Biochemist: A phenylalanine on a strand of Protein Syd, from Alteromonadaceae, marks this site, with aliphatic and charged side chains nearby.

The target is: MENIVQQSLHKLMRDLQQAAASHPALMTTEFEAELASPCYVGNASQGEPCTWQPVPMEGEYTFANIENALHITLNEQFCKFFTTYWSFNLPVKAEQGNCELLQVCSEEDFERLQQNLIGHLLMKQRLKQPPTLFFGLTDEDDFILSVDNASGEVVLEQVGKLPTRCLAPDLATFIDGLTPAV

The starting nanobody is: EVQLVESGGGLVEAGGSLRLSCVASGLTLSRYGSAWFRQVPGQEREFVSHISYKGDRTYYADSVKGRFTISRDNAKNAMYLQMNELKPDDTAVYYCAAGQGEPYVALSAEFYDFWGQGTQVTVSS

Computed backbone of the complex, before any changes:
């Protein structure tokens, strides 16, 4: 029933929430009323720090529009990764260094993710490169974390170039190796 | 109507500094990823720098890292590019842009829906 990547993500969310008890910045972000994010906790004024928590994503959120428009089937772990929680980005530490896992904090943000993913996939097509699905940022400006859509492997990718390293056999395994970036 | 207006370009000697400004009207910059691109005649627009819509991540082309700094002032609905240690190779028309592009796609011009008219930067040797 539940995909293994969702189990990995649940554990990571618990670890982040536990670490935030002594490192509140992990789950604090600037309040932006126009985002209309369900993740904000308590009341805050525009532009002030606000505590947030992940919120289970209820309803039918899919990438079917992208799959239909581009005639592609997206990796299931990638799709579940972005449709399990409403959340702000996750500051984490991997074996290879610090990184930030992308999430979507509102319906508008989910639409923005989809627009960006379409653009990325069209760029890969223009460059005749295999499709990859970005899900994270590294501490080096133009290096990102992606899922190779065909193999399911997590790869290190430089924008506009072929991926250079395989970091994990799948997204769930990659997430299992992460800890909060304290 | 949406309008992005650049200013601050001009002529400067190599090693000098300039600060470009981009003021937006008809849209709220904090809702968009914002970027600077530059263009030399006969070439495609080149990515220079990007600031995410939250303002918490910045990106720079390798050719400008350490010399240029992008920033944003949400109260003034403006963004800036501080350009230090300018080189003759930095000579170009500089454009500000805004769009929904995040995070890596912000490096490609096709993800910006709104563009300024450009401001000329000329660096003499």
């Amino acid at each position: 029933m539940e995909n293994i990547v969702q189990q990995s993500l649940h554990k990571l969310m618990r670890d982040l929430q536990q670490a935030a008890a002594s490192h509140p910045a992990l789950m604090t972000t600037e309040f932006e009323a126009e985002l209309a994010s369900p993740c904000y906790v308590g009341n805050a004024s525009q532009g002030e720090p606000c505590t947030w928590q992940p919120v289970p994503m209820e309803g039918e959120y899919t990438f079917a529009n992208i799959e239909n428009a581009l005639h592609i089937t997206l990796n299931e772990q990638f799709c579940k990764f972005f449709t399990t929680y409403w959340s702000f980005n996750l500051p984490v530490k991997a074996e290879q260094g610090n990184c930030e896992l992308l999430q979507v904090c509102s319906e508008e943000d989910f639409e923005r993710l989809q627009q960006n993913l379409i653009g990325h996939l069209l760029m890969k097509q223009r460059l005749k490169q295999p499709p990859t699905l970005f899900f994270g940022l590294t501490d080096e400006d133009d290096f990102i974390l992606s899922v190779d859509n065909a193999s399911g492997e997590v790869v290190l990718e430089q924008v506009g170039k072929l991926p250079t390293r395989c970091l994990a056999p799948d997204l769930a395994t990659f997430i299992d190796g992460l800890t909060p970036a304290v | 109507e949406v309008q992005l207006v650049e200013s601050g370009g001009g002529l400067v000697e190599a090693g000098g500094s300039l600060r470009l400004s981009c003021v937006a009207s008809g849209l709220t910059l904090s809702r968009y990823g914002s970027a600077w691109f530059r263009q030399v005649p006969g070439q495609e627009r080149e990515f220079v720098s990007h600031i995410s819509y939250k303002g918490d991540r910045t990106y720079y082309a390798d050719s400008v890292k350490g010399r240029f700094t992008i920033s944003r002032d949400n109260a003034k609905n403006a963004m800036y590019l501080q350009m230090n240690e300018l080189k003759p190779d930095d000579t170009a028309v500089y454009y500000c842009a805004a769009g929904q592009g995040e995070p890596y796609v912000a490096l490609s011009a096709e993800f910006y829906d709104f563009w300024g008219q450009g401001t000329q930067v000329t660096v003499s040797s």

Structural biologist: Structures and outcomes here are all computed, so the effect of each change is inferred from a prediction rather than measured. That phenylalanine is the target's F134, and the binder's Y104 starts out against it. Numbering runs sequentially along each chain, without an antibody scheme.

Biochemist: Changes will name binder residues, and each step builds on the incumbent, the best design so far. Would Y53R+E102D+P103I compromise the binder's hold?

Structural biologist: Unlikely; the predicted hold tightens, making this the incumbent. In CDR2, R53 trades packing against the target's R112 for an unpromising like-charge approach. In CDR3, D102 keeps the backbone hydrogen bond to the target's N116, and I103 makes only glancing contacts. The gain may be indirect: the binder's R57 now lies against the target's D141 and hydrogen-bonds to the backbone there and at E140.

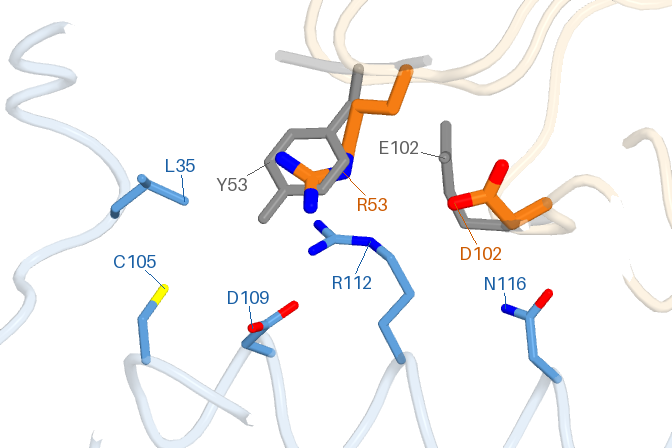
Y53R and E102D near the target's R112 and N116, with old side chains gray, new ones orange and target residues blue. Dashes in these pictures mark polar contacts in a single prediction; a bond that most other predictions lack is treated as absent in the text.

Biochemist: Does G101T+Y104I, in CDR3, make a better binder?

Structural biologist: No, it is predicted to be about the same, so the incumbent stays. T101, like the glycine, only grazes the target's N116. I104 gives up the target's L102 and L137 but still covers F134 and I144, suggesting that this hydrophobic patch doesn't require a ring.

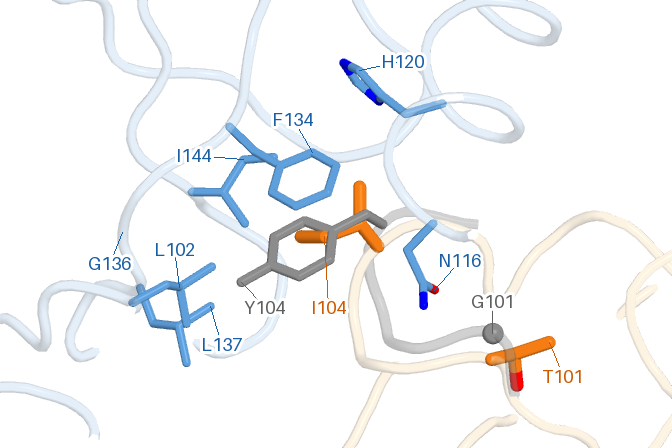
Y104I and G101T with the target's N116, F134 and I144.

Biochemist: Is the binder better or worse with R57N+Y59H+Y104M?

Structural biologist: Far worse in the prediction, with no reliable placement on the target. In the incumbent, CDR2's R57 holds the target's L137 and the backbone of T138, E140 and D141, Y59 rests on D142 and V159, and Y104 covers the hydrophobic patch. I can't separate the three changes.

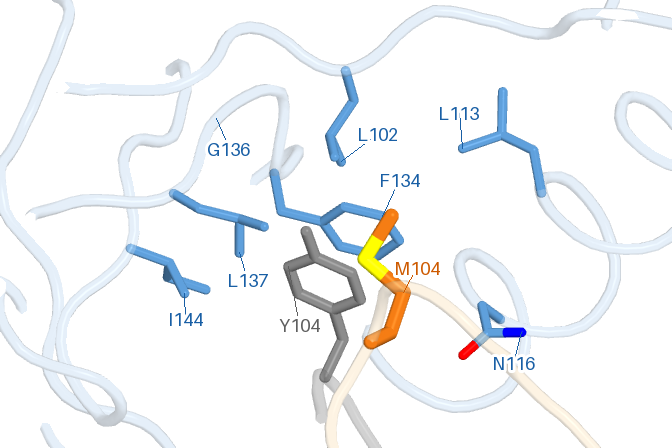
Y104M laid onto the incumbent's pose, near the target's F134 and I144.

Biochemist: Briefly, how does R57I+G101V+I103S change binding?

Structural biologist: It sharply erodes predicted binding, leaving no trustworthy pose. The binder's G101 and I103 had only marginal contacts, so I suspect R57I: isoleucine lacks arginine's reach and side-chain hydrogen-bond donors.

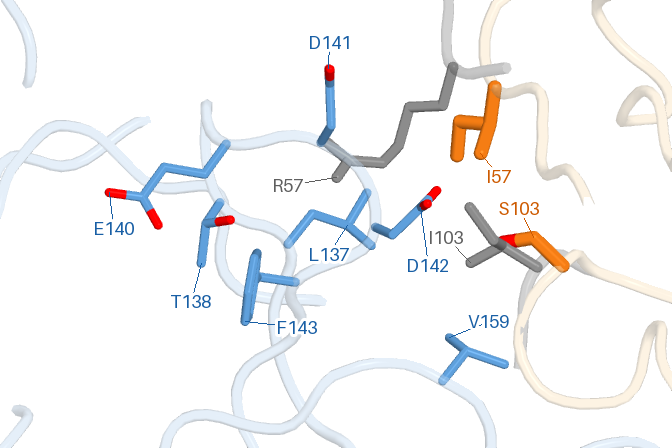
R57I and I103S near the target's L137, T138 and D141.

Biochemist: Should Y59L+Q100Y count as a gain of binding?

Structural biologist: Yes, a predicted gain, and it becomes the incumbent. L59 sits on the target's D142 and V159 as the tyrosine did. In CDR3, Y100 forfeits glutamine's hydrogen bonds to the target's R112 and N116. The contacts don't explain this improvement.

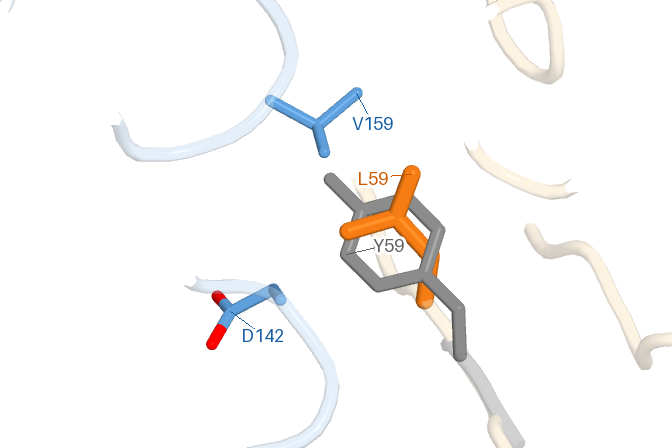
Y59L beside the target's D142 and V159.

Biochemist: Would L59G+D102F loosen the hold?

Structural biologist: Yes, it is expected to loosen greatly, and no credible pose emerges. Glycine removes the side chain that met the target's D142 and V159, while phenylalanine puts a bulky ring where a small acid sat by N116. Either could be responsible.

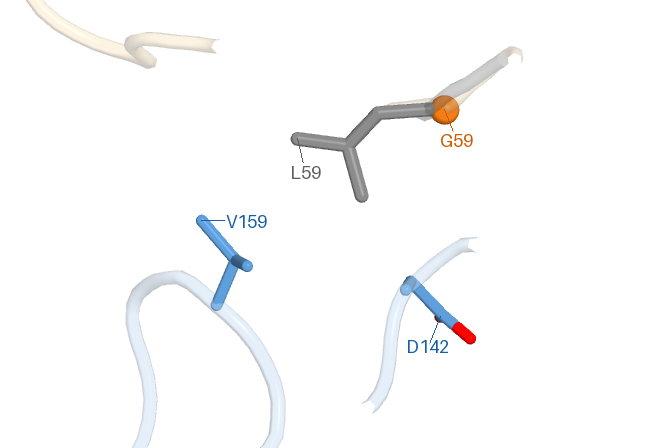
L59G laid onto the incumbent's pose, beside the target's D142 and V159.

Biochemist: Does R57L+T58S+D102P improve the binder?

Structural biologist: No, it is predicted to be much worse, and its placement is uncertain. Leucine can't reproduce R57's hydrogen bonds, and proline constrains a backbone that bonded to the target's N116. T58, in CDR2, bound the target's D141 through its backbone, which serine could in principle preserve.

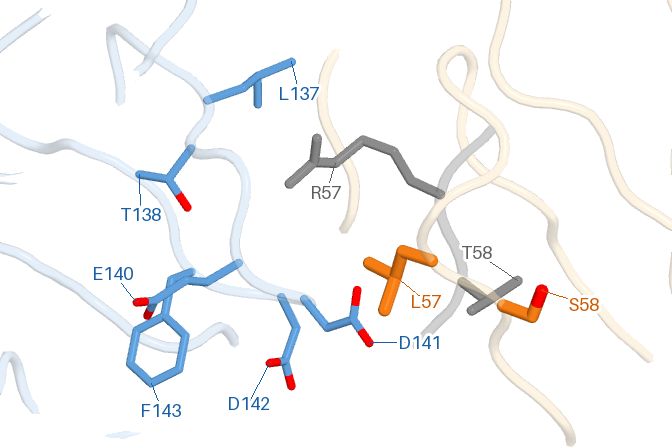
R57L and T58S near the target's T138, E140 and D141.

Biochemist: Which way does R57V+S108R+E110G take the binder?

Structural biologist: Toward far weaker predicted binding, with no dependable pose. Besides losing R57, the binder loses the salt bridge from CDR3's E110 to the target's R126. It also gains a positive charge where S108 brushed that arginine, which may repel it.

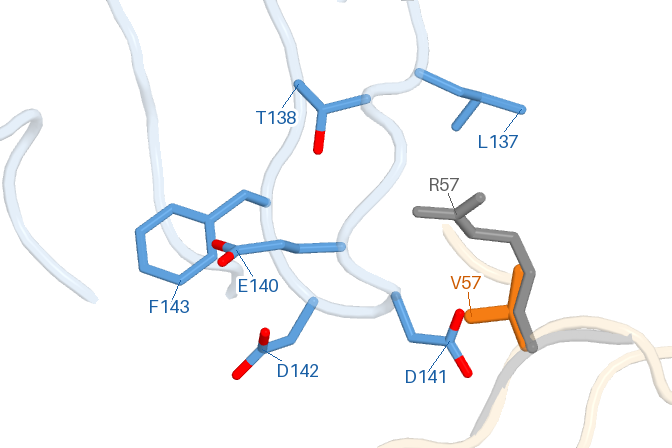
R57V laid onto the incumbent's pose, near the target's L137 and D141.

Biochemist: What does L107Y+S108V, in CDR3, do to binding?

Structural biologist: It boosts modelled binding and takes over as the incumbent. Y107 keeps leucine's contact with the target's M123 and extends to V159 and G160. V108 settles against M123, which serine only skimmed. Broader nonpolar coverage plausibly outweighs the loss of the binder's Y104 backbone bond to the target's H120.

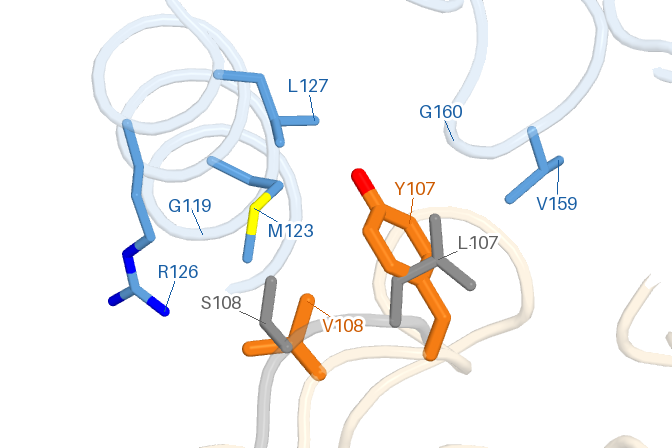
L107Y and S108V with the target's M123, V159 and G160.

Biochemist: Is Y104F+Y107V+E110D a gain-of-binding variant?

Structural biologist: No, it loses predicted binding. F104 still covers the hydrophobic patch, and D110 still pairs with the target's R126. V107, however, hardly reaches the target's M123, V159 and G160, so the smaller side chain is the likeliest cause.

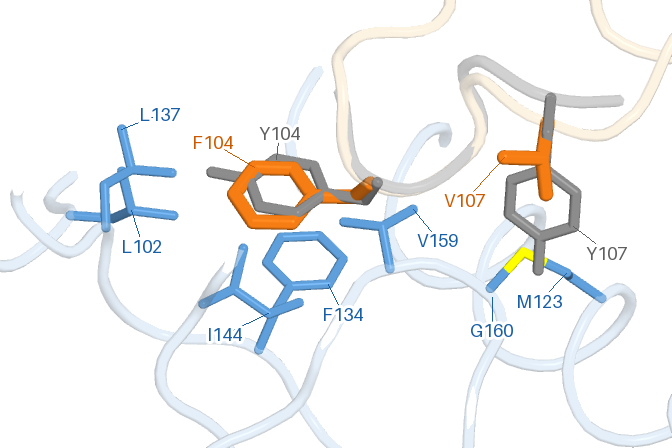
Y104F and Y107V with the target's F134, M123 and V159.

Biochemist: Would R31K+T58V+Y104F weaken the hold?

Structural biologist: Unlikely; the predicted hold is about the same, and the incumbent remains. In CDR1, K31 forms a salt bridge with the target's E34, which arginine only grazed. V58 keeps the backbone bond to the target's D141 but loses the hydroxyl's, and F104 drops contact with N116. These shifts may be minor, or may cancel.

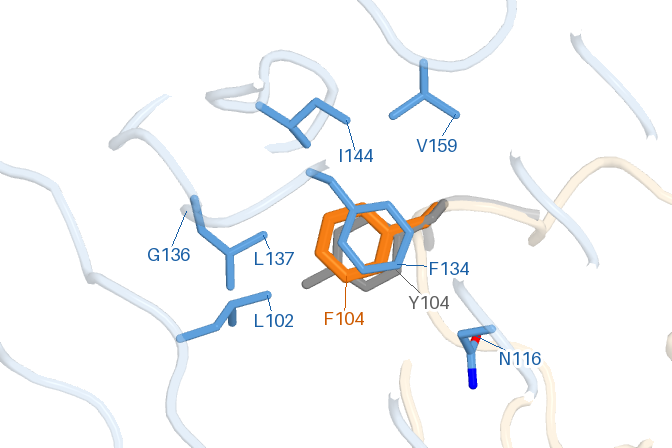
Y104F among the target's L102, F134, L137 and I144.

Biochemist: Does L59Q+D102G give a better binder?

Structural biologist: No, a far worse one by prediction, with no convincing pose. Polar glutamine may suit the target's V159 less than leucine does, and glycine may slacken CDR3 where it bonds to N116. Neither change is isolated.

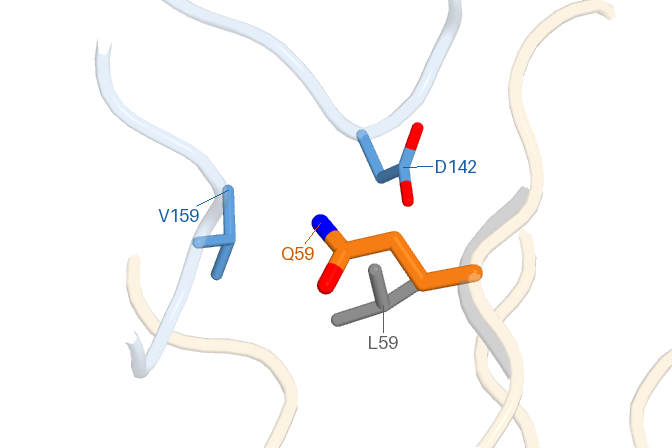
L59Q laid onto the incumbent's pose, beside the target's D142 and V159.

Biochemist: Better or worse with L59Y+Y104F+Y107E?

Structural biologist: Worse, as modelled. Y59 keeps the target's D142 but misses V159, while F104 holds the patch. E107 has no lasting contact where tyrosine spanned the target's M123, V159 and G160; a carboxylate probably suits that nonpolar surface poorly.

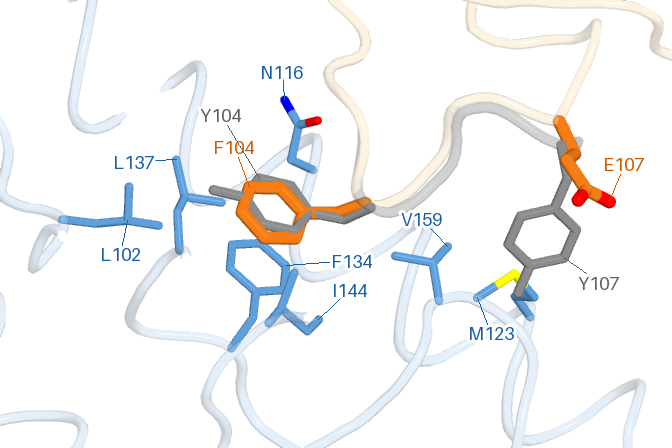
Y104F and Y107E with the target's F134, M123 and V159.

Biochemist: How does Y100S+Y104M+F111V, all in CDR3, affect binding?

Structural biologist: It greatly boosts predicted binding, giving a new incumbent. S100 stays against the target's R112 and adds hydrogen bonds to Q115 and, through its backbone, N116. M104 covers just F134 and I144, and V111 eases off the target's G119. Salt bridges appear from the binder's R57 to the target's E100, and from the binder's D102 to R112. Smaller side chains may let the loop seat better, though no single change earns the credit. Y104M also appeared in a much weaker design, so context matters.

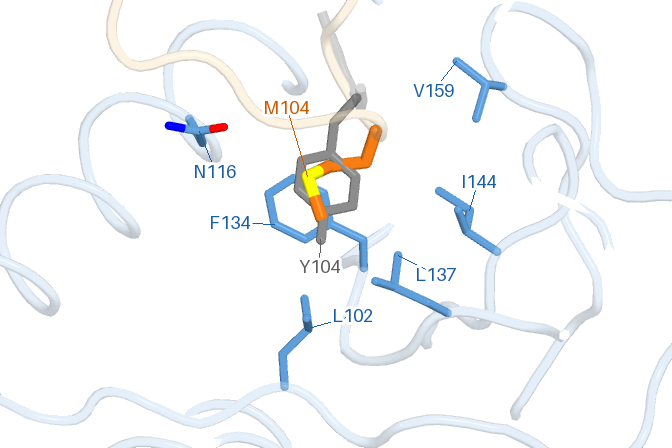
Y104M near the target's F134, L137 and I144.

Biochemist: Should R57L+S100M be considered a gain?

Structural biologist: No, predicted binding falls steeply. L57 merely rests on the target's D141, without arginine's salt bridges to E100 and D141 or its bond to T138. M100 still meets the target's R112 but loses the bonds to Q115 and N116. Losing these polar links is the probable cost.

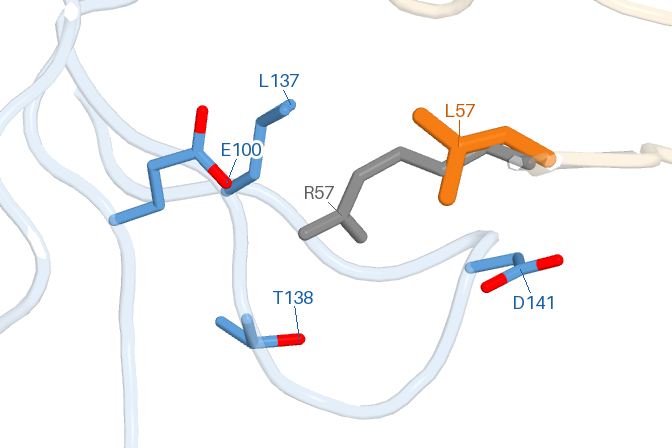
R57L with the target's E100, L137, T138 and D141.

Biochemist: Would D56S+V105L compromise the hold?

Structural biologist: Yes, severely, in the prediction. In CDR2, S56 grazes the target's D141 as aspartate did. In CDR3, L105 adds the target's G119 to valine's contacts with N116 and H120. Yet the binder's R57 swaps its salt bridges for hydrogen bonds to the target's backbone, and S100 no longer lies against R112. The larger leucine may shift the binder, but D56S could also contribute.

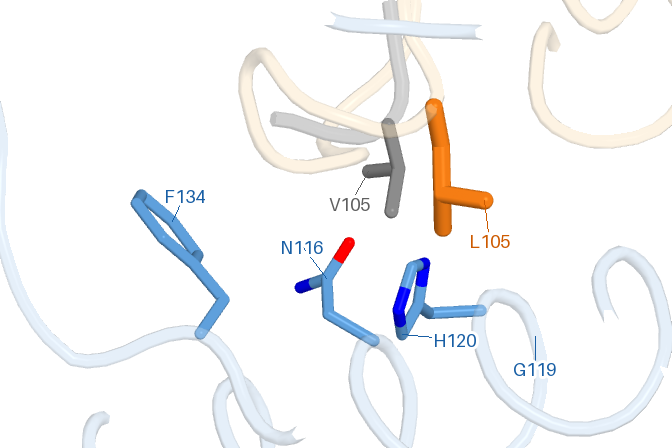
V105L against the target's N116, G119 and H120.

Biochemist: Which design is best overall?

Structural biologist: The incumbent from Y100S+Y104M+F111V, which also carries Y53R, Y59L, E102D, P103I, L107Y and S108V. It is predicted to bind far better than the start, with a confidently modelled interface.

Its sequence is: EVQLVESGGGLVEAGGSLRLSCVASGLTLSRYGSAWFRQVPGQEREFVSHISRKGDRTLYADSVKGRFTISRDNAKNAMYLQMNELKPDDTAVYYCAAGSGDIMVAYVAEVYDFWGQGTQVTVSS

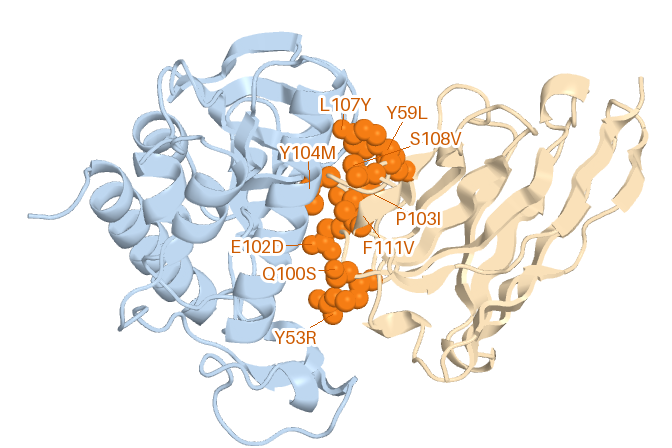
The final complex, target pale blue and binder pale orange, with side chains that differ from the start as orange spheres.

Biochemist: So what does this target want from a binder?

Structural biologist: The predictions favor arginine at binder position 57, reaching the target's E100, D141 and T138 backbone, with leucine at 59 against V159. In CDR3 they favor a small polar residue at 100 and aspartate at 102, facing the target's R112, Q115 and N116. Position 104 accepts several hydrophobic side chains over F134 and I144. Valine at 105 suits the helix at N116 and H120, while tyrosine at 107 and valine at 108 cover M123. An acid at 110 pairs with the target's R126.

Since changes always came in groups, the cautions are inferences. Avoid replacing the binder's R57, since every design without it is predicted to be far worse. Be wary of glycine or polar residues at 59, glycine, proline or phenylalanine at 102, extra bulk at 105, and a small or acidic side chain at 107.